Q: What is the target?

A: An HK97 gp10 family phage protein from Micromonosporaceae, or possibly one domain of it. The binder, a nanobody, sits against a helix and its neighbouring loops. Both the structures and the verdicts on whether binding rises, falls or holds come from computation, not measurement.

Q: The target sequence is: MARTKITFKPGALERIGRQAVEQFNAKMQPVMDEVFEECSGRPVGEVKPVLARHWTAGGGKPIPEPQLTRWAELISGGQRIVLRNGG

The starting nanobody is: QVQLVESGGGLVQAGGSLRLSCAASGYGFLIIVMGWFRQAPGKEREGVAAMAILGTSTLYADSVKGRFTISRDKGKNTVYLQMDSLKPEDTATYYCAALASRYGGGLSLHWGQGTQVTVSS

Structure prediction before any mutation:
């Protein structure tokens, strides 16, 4: 009985990537919740450095603009950030 | 735009070794997965090895398990493919691939230009 050699196609990278993003978001959600509890309602200028510091300390790469400001504005306005798969 | 720059291909005798490298660059993207594919003339492009950059998963084609090792530099978007015990059937153009996430956006797949690996008997 001949066995088919196992290979993989580019779609396998998307499956691995979706799983990796899901696991990363699960790890980083508590980090974002800590930032929210620490800084919710504060001026954006105070939120941004706290967010940037906690994110990198928790294992994230520096958040590029405009995303850093967008997240800081939400936290400043009292909105909790919920990390989603795919981005 | 994500850019991938490959290097390390060449001609080698059967039983020999080569090390391929691929550096990813770009602003505004998070590299999630990187890997290597190969294509010989007259054949479909096939996956060789891949690893999560975000996470710890790895994947190898059965044909290269135990001979090839994918690895990366910590803190950089650079991956390597160490190819040991090379066989003539490993002869192909090797392409680096990267899956990238745009913050607040979707996933996109990017390819390098390819580097030739030729294994002579």
């Amino acid at each position: 009985m001949a066995r088919t050699k196992i290979t993989f196609k580019p779609g396998a990278l998307e499956r691995i990537g979706r799983q990796a993003v899901e696991q990363f978001n699960a790890k980083m959600q508590p980090v974002m919740d800590e930032v929210f509890e620490e800084c919710s309602g504060r001026p954006v200028g105070e939120v941004k450095p706290v967010l940037a510091r906690h994110w990198t300390a928790g294992g994230g790469k520096p958040i590029p603009e405009p995303q850093l400001t967008r997240w800081a504005e939400l936290i400043s306005g009292g909105q909790r950030i919920v990390l989603r798969n795919g981005g | 735009q994500v850019q991938l720059v490959e290097s390390g291909g060449g001609l080698v005798q059967a039983g020999g070794s080569l090390r391929l490298s691929c550096a990813a660059s770009g602003y505004g993207f998070l590299i999630i997965v990187m890997g290597w594919f190969r294509q010989a003339p007259g054949k479909e492009r096939e996956g060789v090895a891949a690893m999560a950059i975000l996470g710890t998963s790895t994947l190898y084609a059965d044909s290269v398990k135990g001979r090839f090792t994918i690895s990366r530099d910590k803190g950089k978007n650079t991956v390597y493919l160490q190819m040991d015990s090379l066989k003539p059937e490993d002869t192909a153009t090797y392409y680096c691939a990267a899956l990238a996430s745009r913050y607040g956006g979707g996933l996109s797949l990017h390819w390098g230009q390819g580097t030739q690996v030729t294994v002579s008997s």

With each chain numbered sequentially, without antibody numbering, where do they meet?

A: The nanobody's framework lies along the target's Lys5 to Pro10. Its binding loops, CDR1 to CDR3, cover the helix from Leu13 to Phe24 and reach Pro64. This design is the first incumbent, the best so far, on which each mutant is built.

Q: Take the binder's tyrosine 27 to lysine, tyrosine 103 to leucine and leucine 109 to asparagine. Both tyrosines rest on target Pro64, Tyr103 also meets Gln67, and Leu109 grazes Pro10 and Leu13. Does this mutant bind more tightly or more loosely?

A: Far more loosely, by prediction, with no reliable pose. Rings stack well on proline, so losing both may be costly.

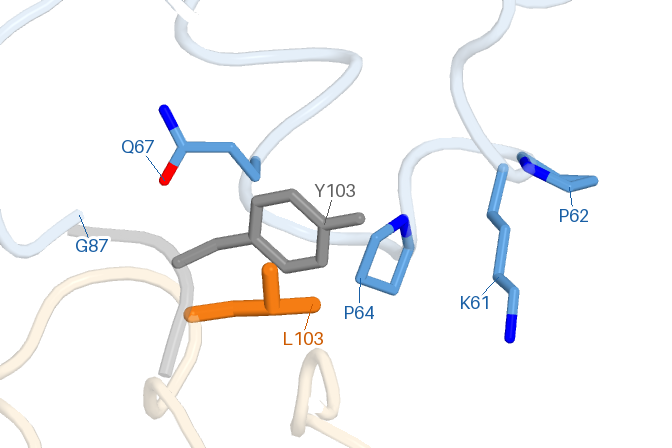
Tyrosine 103 to leucine, overlaid on the earlier pose near target Pro64 and Gln67, with the old side chain gray, the new one orange and target residues blue. Only one of the repeated predictions is pictured each time, with dashes for its possible hydrogen bonds; some don't hold up in repeat predictions, and the text doesn't count them.

Q: Next are leucine 54 to arginine, leucine 59 to valine and leucine 107 to phenylalanine. Leu54 covers target Ala20, Val21 and Phe24, Leu59 covers Phe8 and Ile16, and Leu107 meets Arg18. Is binding worse or better?

A: Worse, the prediction says, and the pose is uncertain. A charge on a greasy patch and a shorter side chain beside Phe8 are plausible causes.

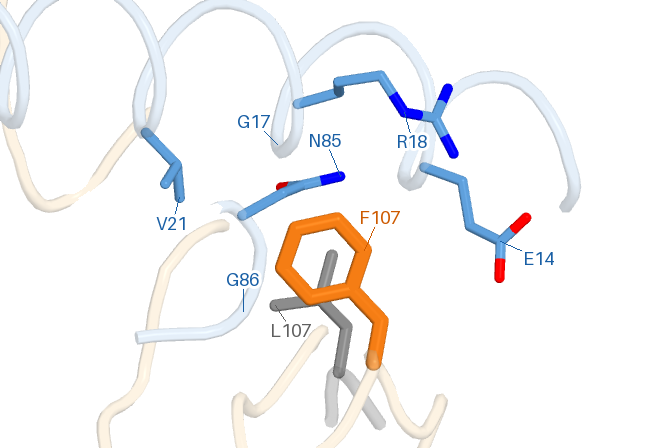
Leucine 107 to phenylalanine, near target Gly17, Arg18 and Val21.

Q: How do glycine 28 to methionine, serine 57 to leucine and glycine 106 to glutamine change affinity? The originals only brush target Pro64, Ile16 and Gly86, respectively.

A: They leave predicted affinity about unchanged, so the incumbent stays. Met28 lies against target Pro64 and Pro66, Leu57 meets Ile16, and Gln106 finds no lasting partner. The added contacts bring no net gain.

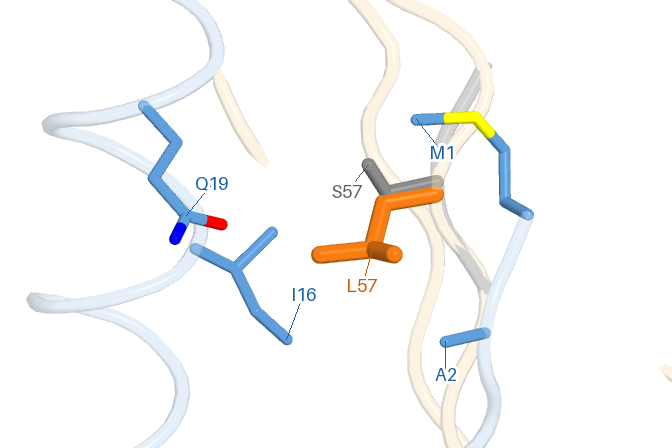
Serine 57 to leucine, near target Ile16 and Gln19.

Q: Is binding preserved with valine 33 to phenylalanine, leucine 99 to phenylalanine and glycine 106 to serine? Val33 sits on target Leu13 and Ile16, Leu99 on Glu14, and Gly106 skims Gly86.

A: No, predicted binding is reduced, and no dependable pose emerges. The rings may be too bulky to fit against the helix.

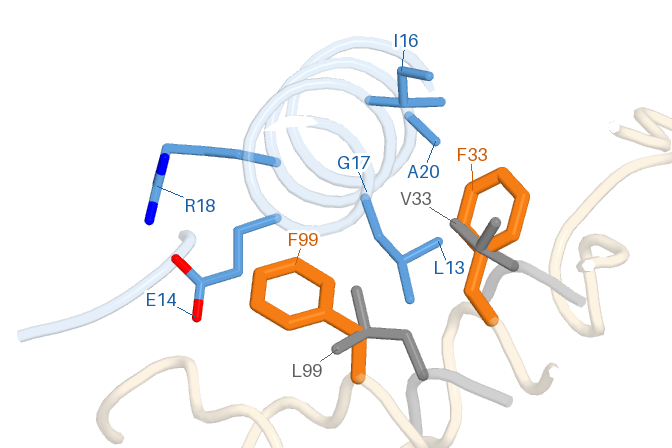
Valine 33 and leucine 99, each to phenylalanine, near target Leu13, Glu14 and Ile16.

Q: Consider serine 57 to valine, glycine 106 to proline and leucine 107 to methionine. Ser57 and Gly106 hardly reach target Ile16 and Gly86, while Leu107 leans on Arg18. Tighter or looser?

A: Tighter in the model, and this becomes the incumbent. Val57 settles on target Ile16, Met107 spans Gly17 and Arg18, and Pro106 still only skims Gly86. Flexible methionine may fill the space over the glycine while proline stiffens CDR3, but their shares cannot be separated.

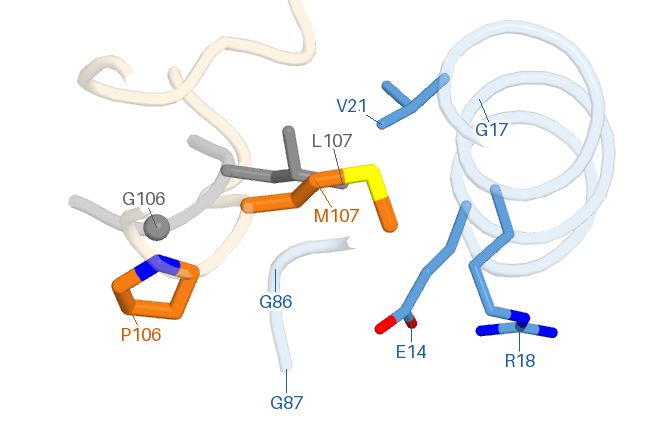
Leucine 107 to methionine and glycine 106 to proline, near target Gly17, Arg18 and Gly86.

Q: Does binding get worse or better with isoleucine 53 to leucine, leucine 54 to tyrosine and serine 101 to arginine? Ile53 grazes target Lys61, Leu54 covers Ala20, Val21 and Phe24, and Ser101 has no stable partner.

A: Better, as predicted, and all three carry forward. Tyr54 rests on target Ala20 and Phe24, while Leu53 makes no steady contact. Arg101 lies across Val21 and hydrogen-bonds to the Asn85 backbone. Binder Met107 leaves Arg18, but Leu30 and Tyr103 gain Phe24, and Tyr103 hydrogen-bonds to Trp55. Arginine's reach and this cluster of rings likely help.

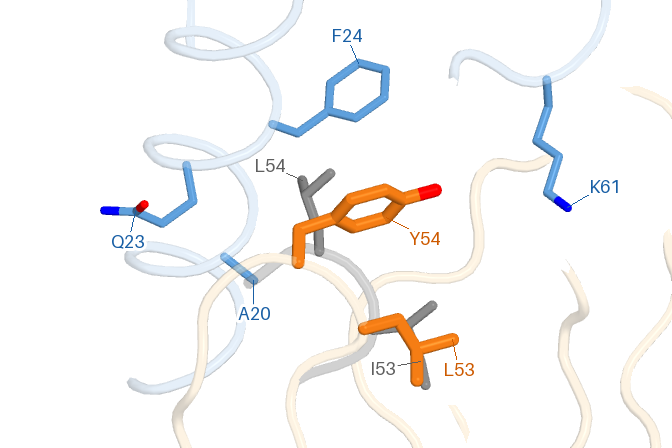
Leucine 54 to tyrosine and isoleucine 53 to leucine, with the old binder overlaid on the new pose, near target Ala20, Phe24 and Lys61.

Q: What do glycine 28 to alanine, valine 33 to phenylalanine and arginine 101 to serine do to affinity? Gly28 brushes target Pro64, Val33 touches Leu13 and Ile16, and Arg101 bridges Val21 and Asn85.

A: They lower predicted affinity sharply, leaving no trustworthy pose. Serine lacks the length for that bridge, and phenylalanine may again crowd the helix.

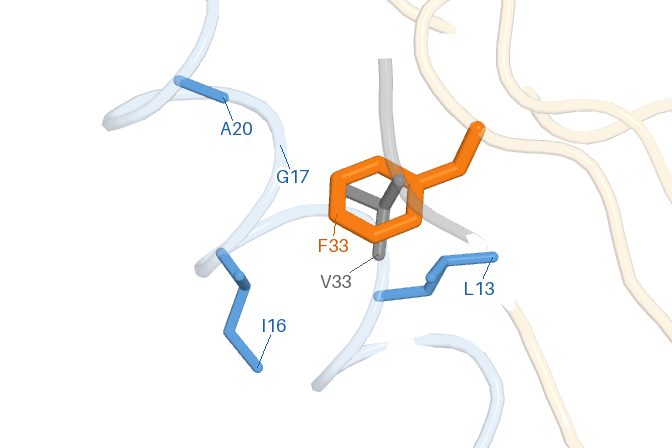
Valine 33 to phenylalanine, near target Leu13, Ile16 and Gly17.

Q: Does binding hold with valine 33 to threonine, leucine 59 to methionine and leucine 99 to valine? Val33 contacts target Leu13 and Ile16, Leu59 contacts Phe8 and Ile16, and Leu99 now just skirts Leu13, Glu14 and Gly17.

A: No, it is predicted to fall. Thr33 adds hydrogen bonds to the target's Leu13 and Gly17 backbone, Met59 adds Ala12, and Val99 meets Leu13 and Glu14. However, binder Leu30 and Tyr103 lose Phe24, which may outweigh these gains.

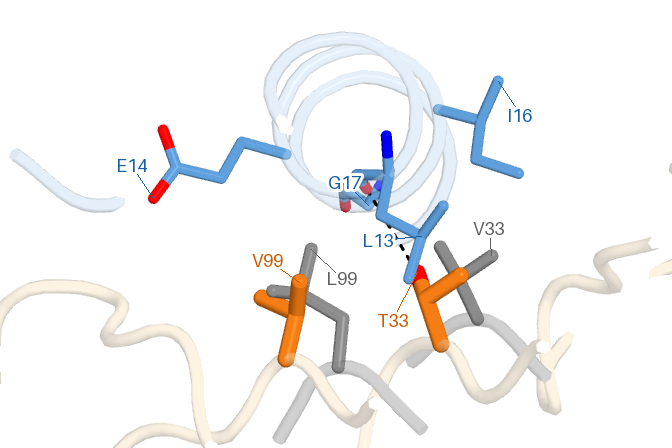
Valine 33 to threonine and leucine 99 to valine, near target Leu13, Glu14, Ile16 and Gly17.

Q: Try alanine 50 to valine, alanine 52 to proline and leucine 59 to methionine. Ala50 touches target Phe8, Ala52 grazes Ile16 and Ala20, and Leu59 lies on Phe8 and Ile16. Is the grip tighter or looser?

A: Looser, in the model. Val50 adds target Leu13 and Ile16, Pro52 meets Ile16, and Met59 keeps leucine's partners. Yet binder Val57 loses Ile16, and Gly47 and Ala61 lose Thr7. Extra bulk may push the framework away.

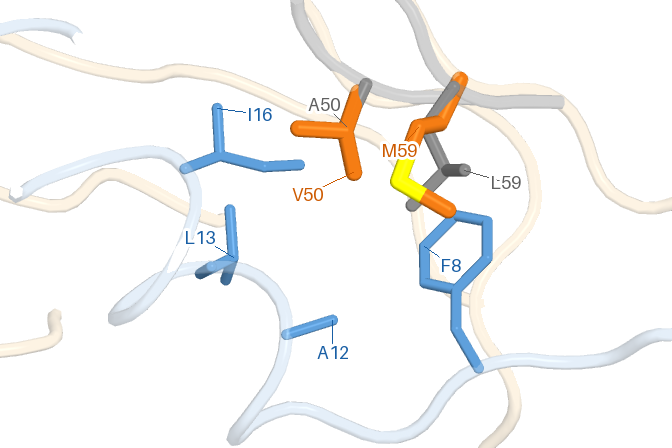
Leucine 59 to methionine and alanine 50 to valine, near target Phe8, Leu13 and Ile16.

Q: Is it worse or better with alanine 52 to tyrosine, arginine 101 to leucine and methionine 107 to glutamine? Ala52 sits just off target Ile16 and Ala20, Arg101 links Val21 and Asn85, and Met107 covers Gly17.

A: Much worse, by prediction. Tyr52 packs along the helix, hydrogen-bonding to target Gln19 and the Ile16 backbone. Leu101 meets Val21 and Phe24 but cannot bond to Asn85, and Gln107 makes only glancing contact. Binder Tyr27, Ile32 and Val33 each lose a partner, suggesting that the new ring displaces CDR1.

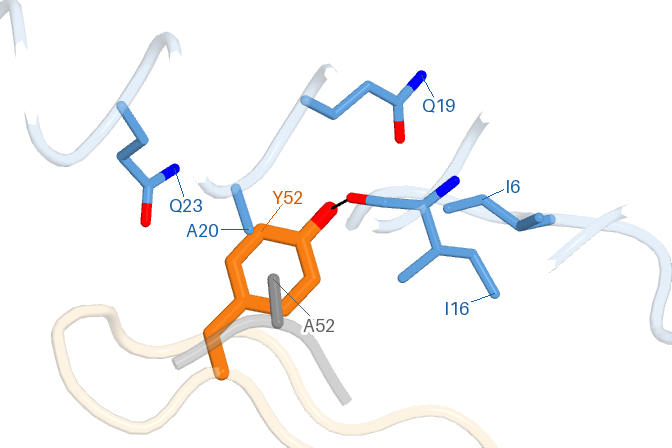
Alanine 52 to tyrosine, near target Ile16, Gln19, Ala20 and Gln23.

Q: How does affinity respond to leucine 30 to arginine, tyrosine 54 to leucine and methionine 107 to leucine? Leu30 touches target Phe24, Tyr54 touches Ala20 and Phe24, and Met107 touches Gly17.

A: Predicted affinity drops. Arg30 scarcely reaches target Phe24, Leu54 keeps tyrosine's partners, and Leu107 shifts to Arg18. Binder Tyr103 loses Phe24 and its hydrogen bonds to Trp55 and the Lys61 backbone, so the ring cluster seems to loosen.

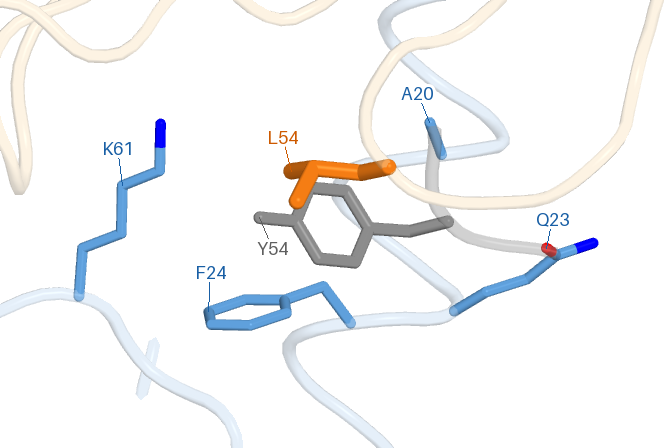
Tyrosine 54 to leucine, near target Ala20, Gln23 and Phe24.

Q: Is binding preserved with valine 33 to glycine, tyrosine 54 to glutamine and leucine 99 to phenylalanine? Val33 rests on target Leu13 and Ile16, Tyr54 on Ala20 and Phe24, and Leu99 skirts Leu13, Glu14 and Gly17.

A: No, predicted binding is greatly reduced, without a convincing pose. Glycine may leave a hollow over the helix, while phenylalanine may crowd it.

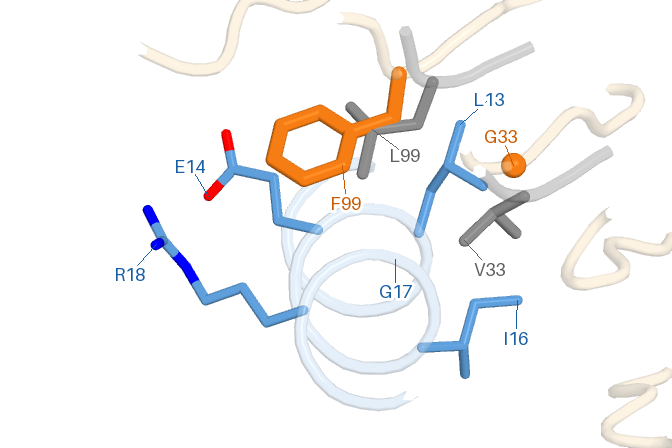
Leucine 99 to phenylalanine and valine 33 to glycine, near target Leu13, Ile16 and Gly17.

Q: Now take alanine 52 to leucine, tyrosine 54 to phenylalanine and tyrosine 103 to leucine. Ala52 brushes target Ile16 and Ala20, and Tyr54 meets Ala20 and Phe24. Tyr103 nestles among Phe24, Trp55, Ile63, Pro64 and Trp71, hydrogen-bonding to Trp55 and the Lys61 backbone. Tighter or looser?

A: Much looser, as modelled. Leu52 meets target Ala20, Phe54 has no lasting contact, and Leu103 touches only Gln67. Leucine offers neither a flat ring nor a hydroxyl, so the emptied pocket is a likely cause.

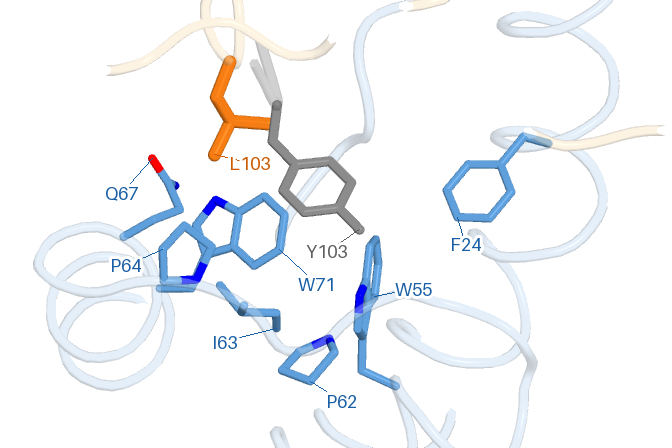
Tyrosine 103 to leucine, near target Phe24, Trp55, Pro64, Gln67 and Trp71.

Q: Do leucine 30 to isoleucine, glycine 55 to asparagine and serine 108 to threonine make binding worse or better? Leu30 contacts target Phe24, Gly55 grazes Gln23, and Ser108 has no steady partner.

A: Better, the prediction says, making this the incumbent. Asn55 rests on target Ala20 and hydrogen-bonds to Gln23, while Ile30 and Thr108 make no stable contact. Binder Ala52, Tyr54 and Leu59 gain Ile16, Gln23 and Ala12, respectively, though Tyr103 loses its Lys61 bond. Pairing the amides of Asn55 and Gln23 plausibly seats CDR2 more snugly.

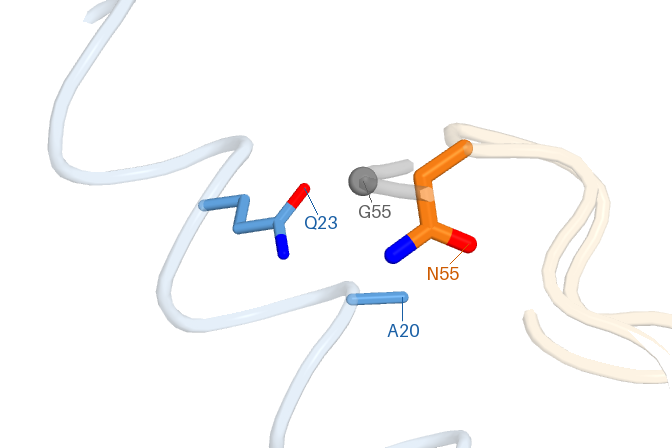
Glycine 55 to asparagine, near target Ala20 and Gln23.

Q: How do tyrosine 27 to phenylalanine, arginine 101 to valine and tyrosine 103 to lysine change affinity? Tyr27 lies on target Pro64, Arg101 crosses Val21 to bond with the Arg84 and Asn85 backbone, and Tyr103 fills the Trp55 pocket.

A: They cut predicted affinity steeply. Phe27 loses its contact, Val101 only brushes target Gly86, and Lys103 only brushes Gln67. Valine is presumably too short, and charged lysine ill suited to an aromatic pocket.

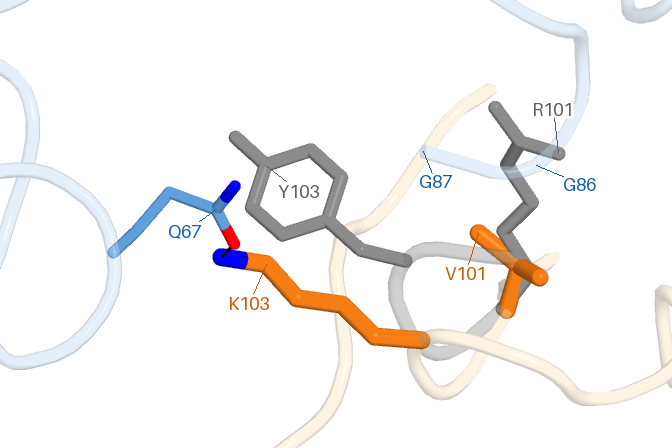
Tyrosine 103 to lysine and arginine 101 to valine, with the old binder overlaid on the new pose, near target Gln67, Gly86 and Gly87.

Q: Is binding maintained with tyrosine 54 to glutamine, glycine 104 to asparagine and leucine 109 to phenylalanine? Tyr54 contacts target Gln23 and Phe24, Gly104 skims Gly86 and Gly87, and Leu109 skims Pro10 and Leu13.

A: Yes, predicted binding is essentially preserved, and the incumbent stays. Gln54 keeps target Phe24, Asn104 hydrogen-bonds to the Val82 and Arg84 backbone, and Phe109 covers Pro10, Leu13 and Glu14. The framework's loss of Thr7 may offset these gains.

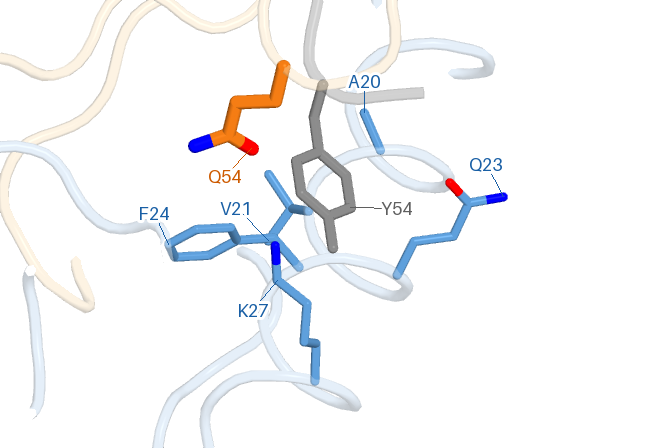
Tyrosine 54 to glutamine, near target Gln23 and Phe24.

Q: Consider tyrosine 27 to asparagine, leucine 59 to tryptophan and methionine 107 to tryptophan. Tyr27 touches target Pro64, Leu59 touches Phe8, Ala12 and Ile16, and Met107 now touches Gly17 and Arg18. Is binding tighter or looser?

A: Far looser, by prediction. Asn27 loses target Pro64 and Trp59 keeps only Ile16, though Trp107 adds Val21 and Asn85. Binder Ile32, Val33 and Phe37 lose Val21, Leu13 and Phe8, respectively, as if the large rings prop the interface open.

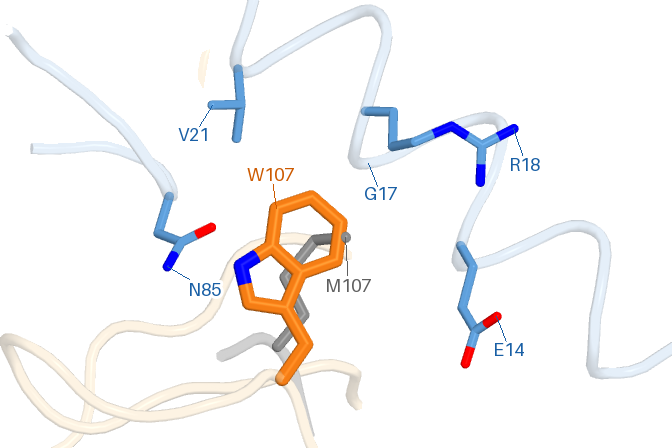
Methionine 107 to tryptophan, near target Gly17, Arg18, Val21 and Asn85.

Q: Is it worse or better with tyrosine 54 to histidine, asparagine 55 to tryptophan and arginine 101 to asparagine? Tyr54 meets target Gln23 and Phe24, Asn55 meets Ala20 and Gln23, and Arg101 ties Val21 to Arg84 and Asn85.

A: Much worse, in the model. His54 has no stable partner, Trp55 of the binder still bonds to target Gln23 but leaves Ala20, and Asn101 hardly reaches Val21. Asparagine is probably too short to replace arginine's backbone bonds.

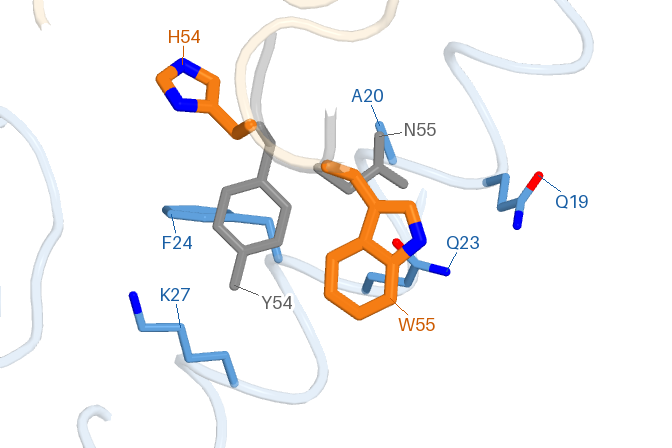
Asparagine 55 to tryptophan and tyrosine 54 to histidine, near target Ala20, Gln23 and Phe24.

Q: Which design is best overall?

A: The one carrying Ile30, Leu53, Tyr54, Asn55, Val57, Arg101, Pro106, Met107 and Thr108. It is predicted to bind far better than the start, with moderate confidence in its interface. Its sequence is: QVQLVESGGGLVQAGGSLRLSCAASGYGFIIIVMGWFRQAPGKEREGVAAMALYNTVTLYADSVKGRFTISRDKGKNTVYLQMDSLKPEDTATYYCAALARRYGGPMTLHWGQGTQVTVSS

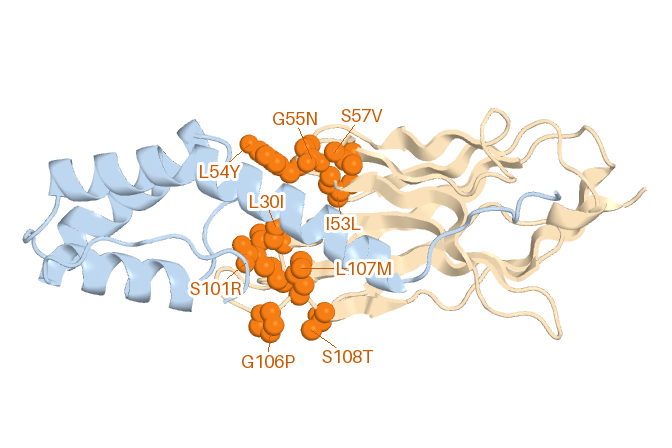
The whole final complex, with the target pale blue, the binder pale orange and side chains that differ from the start as orange spheres.

Q: What does this target want from a binder?

A: Since substitutions always come in groups, each preference is an inference. The predictions favor Tyr103 in the pocket formed by target Phe24, Trp55 and Trp71, Arg101 reaching the Arg84 and Asn85 backbone, and Tyr27 on Pro64. Along the helix they favor modest hydrophobic side chains (Val33, Ala50, Ala52, Val57, Leu59 and Leu99), flexible Met107 over target Gly17, and Asn55 paired with Gln23. Tyr54 suits target Phe24, though glutamine is tolerated there in one combination. The framework's Phe37, Gly47 and Asp62 hold the target's Ile6 to Pro10 stretch.

They disfavor large rings at binder positions 33, 52, 59, 99 and 107, shorter side chains at 101, and replacing Tyr27 or Tyr103. They give little reward for new contacts that come at the expense of established ones.